# Nanobody design against a bacterial transcriptional regulator

Target, a bacterial transcriptional regulator (possibly a single domain): MANEICPVRDVIARISDKWSILSIYALGAYGKLRFSELIHKIDGISHRMLTVTLRNLEGDGYIKRTVYAEVPPRVDYELTELGRSLMQELSGIIGWAEKNGKEILAFRNKK

Starting nanobody, numbered sequentially along the chain: EVQLVESGGGLVQAGGSLRLSCAASGRTSEVAIMGWFRQAPGKERTFVARIYLAIGATYYADSVKGRFTISRDNAKNTVYLQMNSLKPEDTAIYYCAARIILKNFGSISYWGQGTQVTVSS

Structure prediction before any mutation:
Amino acid sequence: MANEICPVRDVIARISDKWSILSIYALGAYGKLRFSELIHKIDGISHRMLTVTLRNLEGDGYIKRTVYAEVPPRVDYELTELGRSLMQELSGIIGWAEKNGKEILAFRNKK
Amino acid sequence: EVQLVESGGGLVQAGGSLRLSCAASGRTSEVAIMGWFRQAPGKERTFVARIYLAIGATYYADSVKGRFTISRDNAKNTVYLQMNSLKPEDTAIYYCAARIILKNFGSISYWGQGTQVTVSS
């Protein structure tokens, strides 16, 4: 048995930042979106940061980028099958947070 | 504005089935999530099921997994809750909810008026 815990840690680390999570969530919630639509869905993200985020997500196989030969070219982003399976797990975590949020906040506010 | 109208509630014997419907109207193009909550007498409203309309992903409360199925018909702006193997503890007012996702994980929720489901033993 290899002691490569890194694959799990690496996978989680690459999707754990807020921009990656918000991008996956937006595409899961609204489906196929253009870059400009993602900018509007994700408050505070810069064009540069969204570009980097989408490149990383595409590189890991969570999203696909489709270029349509139009004038000007249309570029759409959407979740791959792998990205959809991740969104399924994210929606579970979000549900868990909604279910337990009062308890978590009550604990945090015990000072 | 989003308006939600539930239907399909009623009285059913334990072990029976009901199918709830929720039709959405108004500004439905921005709605990302629809789902069901329920409120038993004297208790807080609790989550039952939700569906992400664009991709069809679903999530269920543990108490209903395997018995309830949420589904959608996007052309009709309608979601359904198929409730099988009903138990007396499923007795509640069932509320349809629609959610628009705002920036930074914020949301606005719209609620229906609710439909009564009563499961007799």

All structures and binding outcomes here are predictions, with no experiment behind them.

## CDR2 and the target's Arg84–Glu98 stretch

Round 1 tried Arg50→Tyr in CDR2, and predicted affinity held level. The arginine had formed a salt bridge with target Glu98 and a hydrogen bond to the backbone of target Ser91, whereas tyrosine only grazed Ser91. The binder's Arg99 also paired with Glu98, which may have cushioned the loss. The starting design remained the current lead.

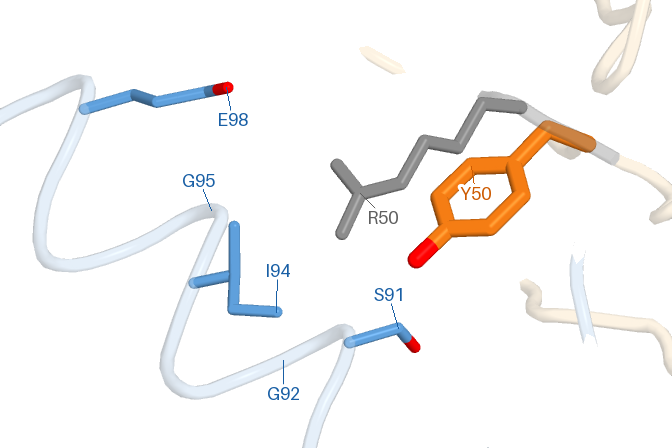
Arg50→Tyr near target Ser91 and Glu98, with the old side chain in gray, the new one in orange and target residues in blue. Each close-up shows one of several predicted models, with close polar atoms joined by dashes; the text counts only contacts that most of the models share.

Round 2 combined Ile55→Asn and Thr58→Leu in CDR2, giving what was expected to be a weaker binder. Ile55 had rested against target Gly28, Arg84 and Met87, and the backbones of binder residues 55 and 58 had hydrogen-bonded to target Arg84 and Gln88, respectively. The variant could not be placed reliably on the target. A polar amide may suit the isoleucine's niche poorly, but either substitution could have been responsible, and both were dropped.

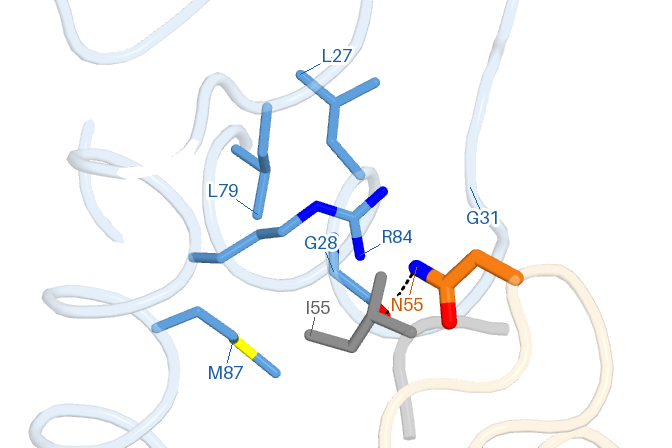
Ile55→Asn beside target Gly28, Arg84 and Met87.

Round 3 paired Ile55→Val with Asn104→Gly in CDR3 and was computed to be neutral. Valine stayed against target Gly28 and Arg84 but lost Met87 and the backbone hydrogen bond. Glycine gave up the asparagine's hydrogen bond to target Asp43, while the binder's Phe105 picked up target Ile94. The pair was not kept, though it suggested that these lost contacts were dispensable.

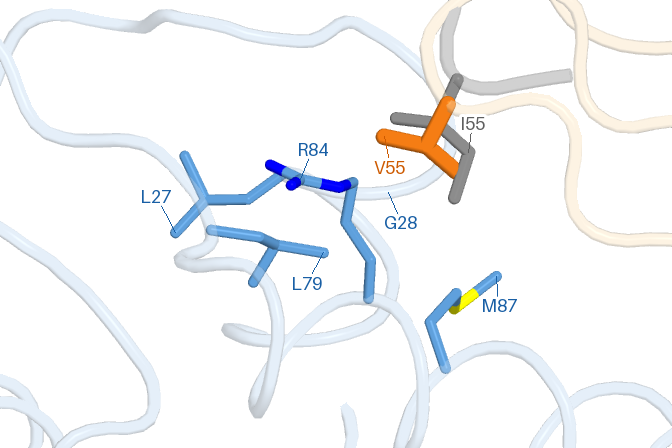
Ile55→Val beside target Gly28, Arg84 and Met87.

## The target's Leu22–Tyr30 helix

With Ala32→Leu in CDR1, round 4 left predicted affinity about where it was. Leucine lay against target Ala29 and Tyr30, as alanine had. However, the binder's Tyr52, Ile55 and Ile101 lost contact with target Ala29, Met87 and Tyr30, respectively. The extra bulk seemed to nudge its neighbors without reaching anything new, and alanine stayed.

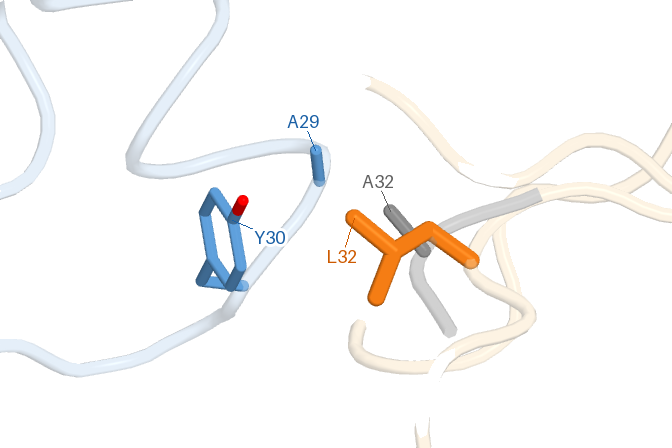
Ala32→Leu next to target Ala29 and Tyr30.

Round 5 introduced Tyr52→Glu in CDR2 and Ile101→Gly in CDR3, and predicted affinity fell steeply. Tyr52 had hydrogen-bonded to target Tyr25 and covered Tyr25, Ala29, Met87 and Ser91. Ile101 had nestled against target Tyr25 and Tyr30, with a backbone hydrogen bond to the latter. No dependable binding pose emerged. Putting a charge on this largely nonpolar surface and removing a hydrophobic side chain could each be costly, and the round could not separate them.

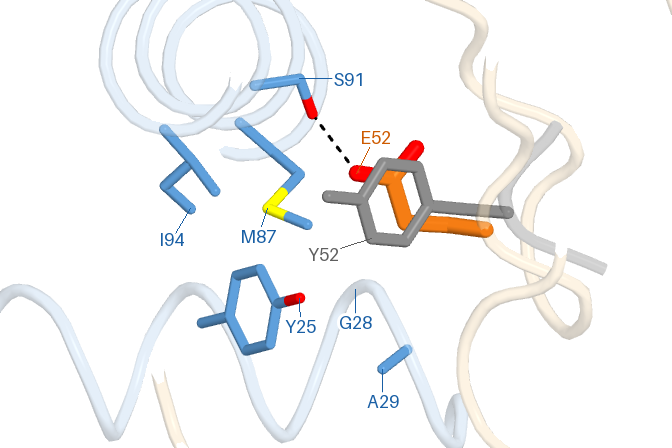
Tyr52→Glu among target Tyr25, Ala29, Met87 and Ser91.

Phe105→Trp in CDR3, the substitution in round 6, was expected to bind about as well as the current lead. Phenylalanine had contacted target Leu22 and Tyr25, and tryptophan retained only Leu22. The site appeared to accommodate the larger ring without rewarding it, so phenylalanine stayed.

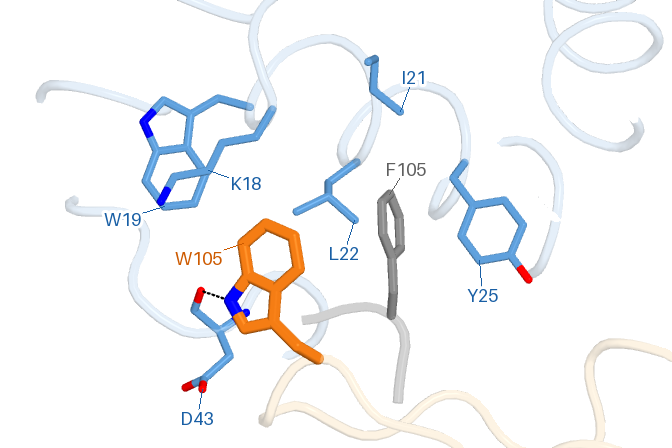
Phe105→Trp near target Leu22 and Tyr25.

Round 7 made Arg99→Gln and Phe105→Leu in CDR3, with no appreciable shift in predicted affinity. Glutamine lost the salt bridge to target Glu98 and found no lasting partner, while leucine preserved the contacts with target Leu22 and Tyr25. Together with round 1, this suggested that either of the binder's arginines facing Glu98 could be spared while the other remained. The current lead was unchanged.

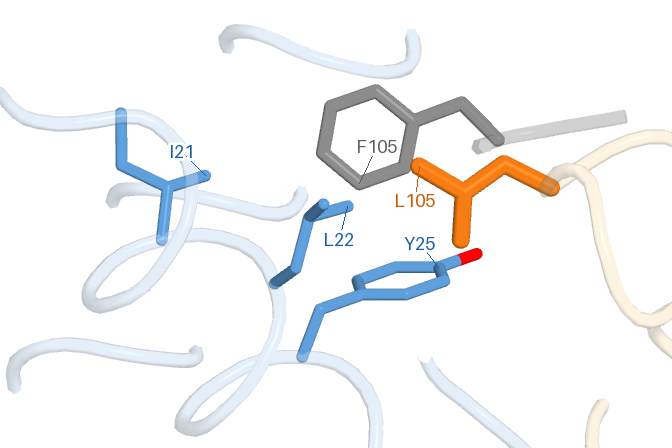
Phe105→Leu near target Leu22 and Tyr25.

In round 8, Ala32→Asn with Asn104→Gly was computed to be favorable, and the variant became the current lead. Asn32 replaced simple nonpolar contact with a hydrogen bond to the backbone of target Ala29. Gly104 again gave up the bond to target Asp43, only skimming it and Lys41. Elsewhere in the binder, Phe105 extended to target Ala26 and Lys41 and Arg50 gained a hydrogen bond to target Ser91, although Tyr52 left target Ala29. The new amide may have anchored CDR1 while glycine let CDR3 settle, but neither substitution was tested alone.

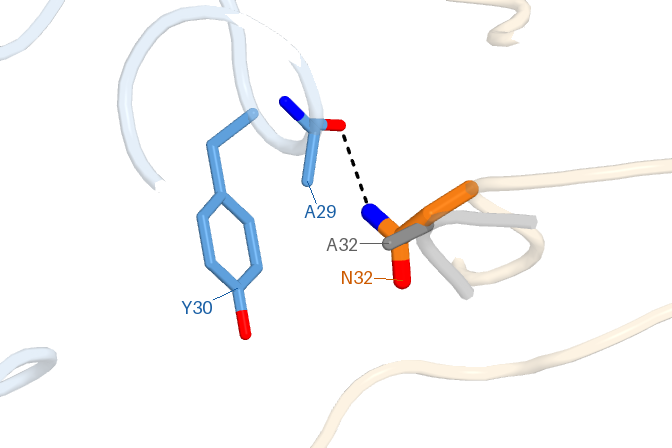
Ala32→Asn next to target Ala29 and Tyr30.

## The CDR loops around target Tyr25, Tyr30 and Lys41

Round 9 tested Ile33→Leu in CDR1 with Phe105→Val, and the result was expected to be a much weaker binder. Ile33 had only brushed target Tyr25, but Phe105 now filled a site lined by target Leu22, Tyr25, Ala26, Lys41 and Ile42. The variant had no trustworthy placement and was discarded. Valine was probably too short to span that site, though reshaping residue 33 may also have mattered.

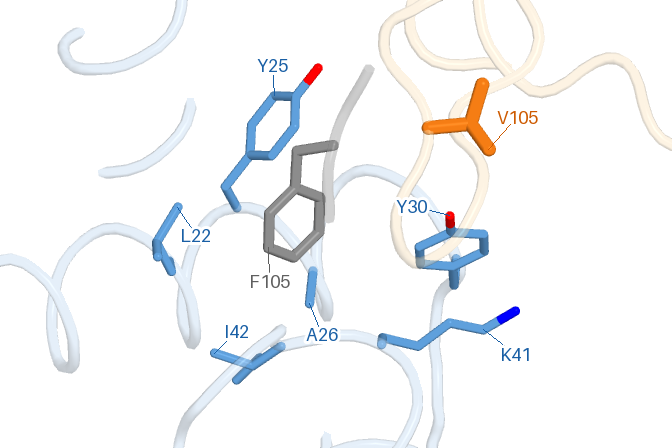
Phe105→Val, with the variant laid onto the earlier design's pose, among target Leu22, Tyr25, Ala26, Lys41 and Ile42.

Ala54→Leu in CDR2 and Lys103→Met in CDR3 followed in round 10, and predicted affinity dropped sharply. Ala54 had sat against target Tyr30, while Lys103 had lain loosely near target Tyr30, His40, Lys41 and Asp43. Both substitutions added hydrophobic character and one removed a charge, but without a credible pose the contacts offered no explanation. Neither was kept.

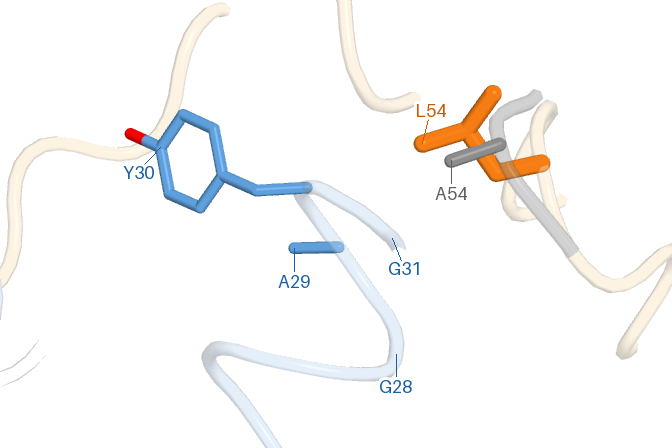
Ala54→Leu beside target Ala29 and Tyr30.

Round 11 brought Lys103→Ser and Phe105→Ile, a pair computed to be unfavorable. Serine, like lysine, made only glancing contact around target His40, Lys41 and Asp43. Isoleucine held none of the phenylalanine's contacts, and the binder's Arg50 lost a hydrogen bond to target Ser91. The vacated Phe105 site was the likelier cause, perhaps because a side chain branched close to the backbone could not reach into it. The round 8 design remained the current lead.

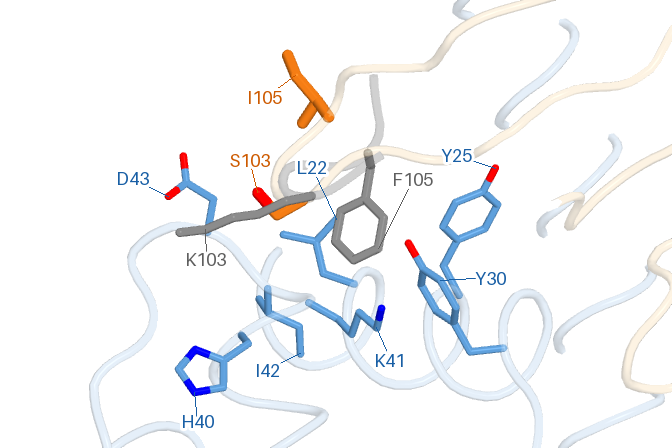
Phe105→Ile and Lys103→Ser near target Leu22, Tyr25, His40, Lys41 and Asp43.

## CDR1 and CDR2 around target Gly28–Tyr30, with CDR3 alongside

Round 12 combined Ile55→Val with Arg99→Lys, and predicted affinity rose. Valine kept the contacts with target Gly28 and Arg84 while losing the backbone hydrogen bond to Arg84, and lysine preserved the salt bridge to target Glu98. The backbone of the binder's Leu102 gained a hydrogen bond to target Tyr30. These conservative changes may have allowed a slightly different seating of the loops, but the gain could not be assigned to either. Both entered the current lead.

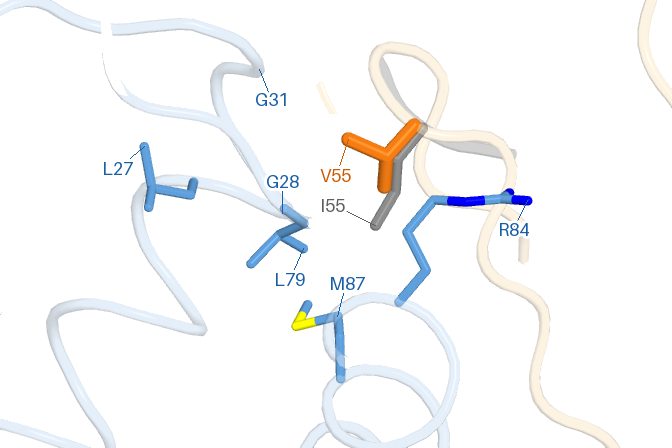
Ile55→Val beside target Gly28, Arg84 and Met87.

Asn32→Asp and Ala54→Gln, in round 13, produced what was expected to be a weaker binder. Asp32 lost the hydrogen bond to the backbone of target Ala29 and lay against target Tyr30, which Gln54 also contacted. Aspartate cannot donate a hydrogen bond to a backbone carbonyl as asparagine can, which may explain that loss.

CDR2 shifted too: Val55 left target Gly28 and Arg84 for Tyr30, and Tyr52 traded target Ser91 for Ala29. A new salt bridge between the binder's framework Glu44 and the target's own Lys99 evidently did not compensate, and the pair was dropped.

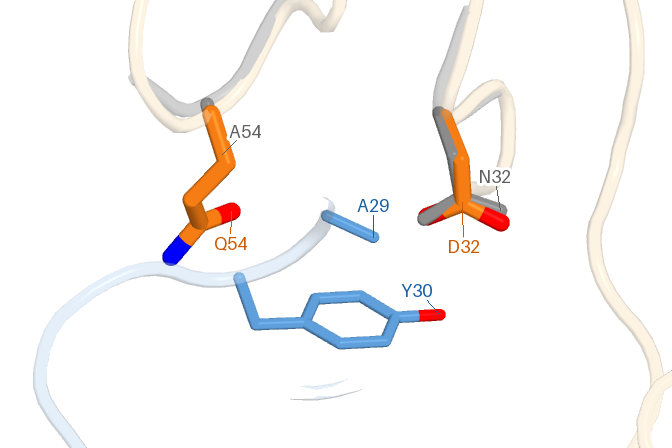
Ala54→Gln and Asn32→Asp near target Ala29 and Tyr30, with the old binder laid onto the new pose.

Round 14 made Tyr52→Val and Gly104→Asp, which were computed to be strongly unfavorable. In the current lead, Tyr52 spanned target Tyr25, Met87 and Ser91, and Gly104 formed a backbone-to-backbone hydrogen bond with target Lys41. The variant yielded no reliable complex and was set aside. Valine probably could not cover the tyrosine's surface, and aspartate may have strained the loop or been repelled by target Asp43.

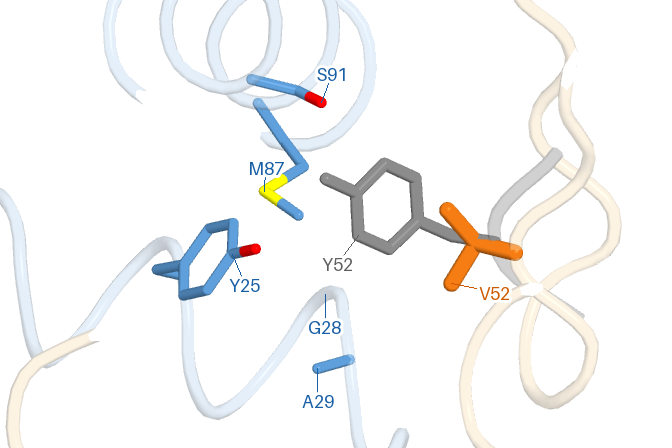
Tyr52→Val among target Tyr25, Met87 and Ser91.

Round 15 tried Ile33→Val alone, and the variant was expected to be a stronger binder, making it the current lead. Isoleucine had been at the very edge of target Tyr25, and valine made no persistent target contact. The binder's Ile101, however, gained contact with Tyr25. The benefit therefore seemed indirect: removing a carbon while keeping the same branching may have given CDR3 room to close on that ring.

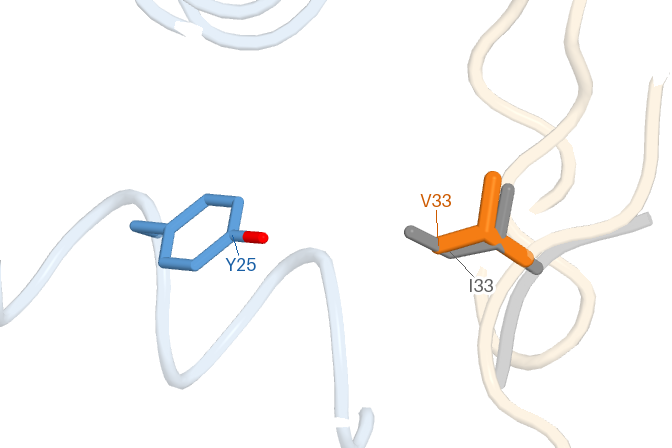
Ile33→Val near target Tyr25.

In round 16, Gly104→Asn with Phe105→Leu sent predicted affinity down steeply. Asn104 lost the backbone bond to target Lys41. Leu105 kept target Leu22 and Tyr25 and added Ile94, but gave up Ala26, Lys41 and Ile42. The binder's Asn32, Val55 and Ala57 also lost their hold on target Ala29, Gly28 and Gln88, respectively.

The same residues at 104 and 105 had been tolerated in round 7. The current lead, which was retained, had apparently come to depend on a CDR3 fit against target Lys41 and Ile42 that the starting design lacked.

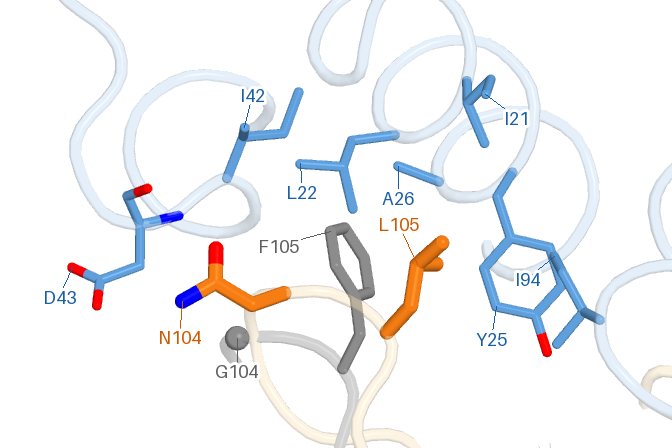
Phe105→Leu and Gly104→Asn near target Leu22, Tyr25, Ala26, Ile42 and Asp43.

Round 17 tested Ala54→Phe, and predicted affinity was essentially unchanged. The ring lay against target Tyr30 as alanine had, and the binder's Asn32 added contact with target Ala29. Position 54 thus had room for a large side chain, so bulk there was an unlikely explanation on its own for rounds 10 and 13. Alanine was kept.

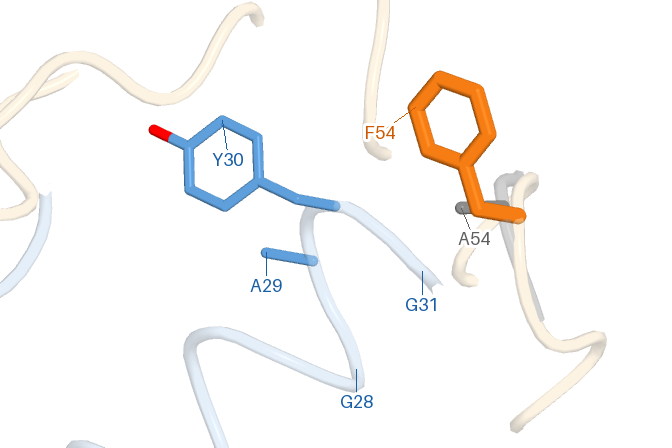
Ala54→Phe beside target Ala29 and Tyr30.

## The whole interface

The best design was the round 15 nanobody, carrying Ala32→Asn, Ile33→Val, Ile55→Val, Arg99→Lys and Asn104→Gly. Its interface was modelled with confidence, and it was expected to be a much stronger binder than the starting design.

Final sequence: EVQLVESGGGLVQAGGSLRLSCAASGRTSEVNVMGWFRQAPGKERTFVARIYLAVGATYYADSVKGRFTISRDNAKNTVYLQMNSLKPEDTAIYYCAAKIILKGFGSISYWGQGTQVTVSS

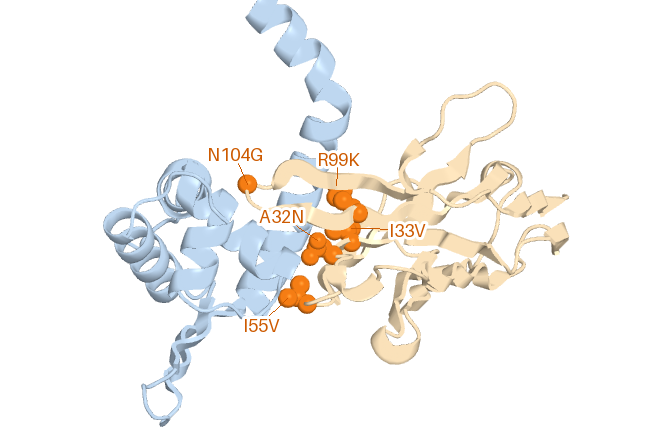
The final complex, with the target in pale blue, the binder in pale orange and side chains that differ from the start as orange spheres.

The predictions favored a binder built around target Tyr25, with large hydrophobic side chains at binder positions 52, 101 and 105. Tyr52 reached from that ring to target Met87 and Ser91, Ile101 linked it to target Tyr30, and Phe105 filled the site bounded by target Leu22, Ala26, Lys41 and Ile42. Around this core, they favored a hydrogen-bond donor at 32 for the backbone of target Ala29, and glycine at 104 against target Lys41. Valine suited both 33, just off the interface, and 55, against target Gly28 and Arg84. Lys99 supplied a positive charge for target Glu98, and Arg50 bonded to target Ser91.

The predictions argued against shrinking binder residues 52 or 101, placing valine or isoleucine at 105, making 55 polar, or putting an acid at 32, 52 or 104, although each warning came from paired substitutions. Added bulk at 32, 54 or 105, tested singly, brought no computed gain.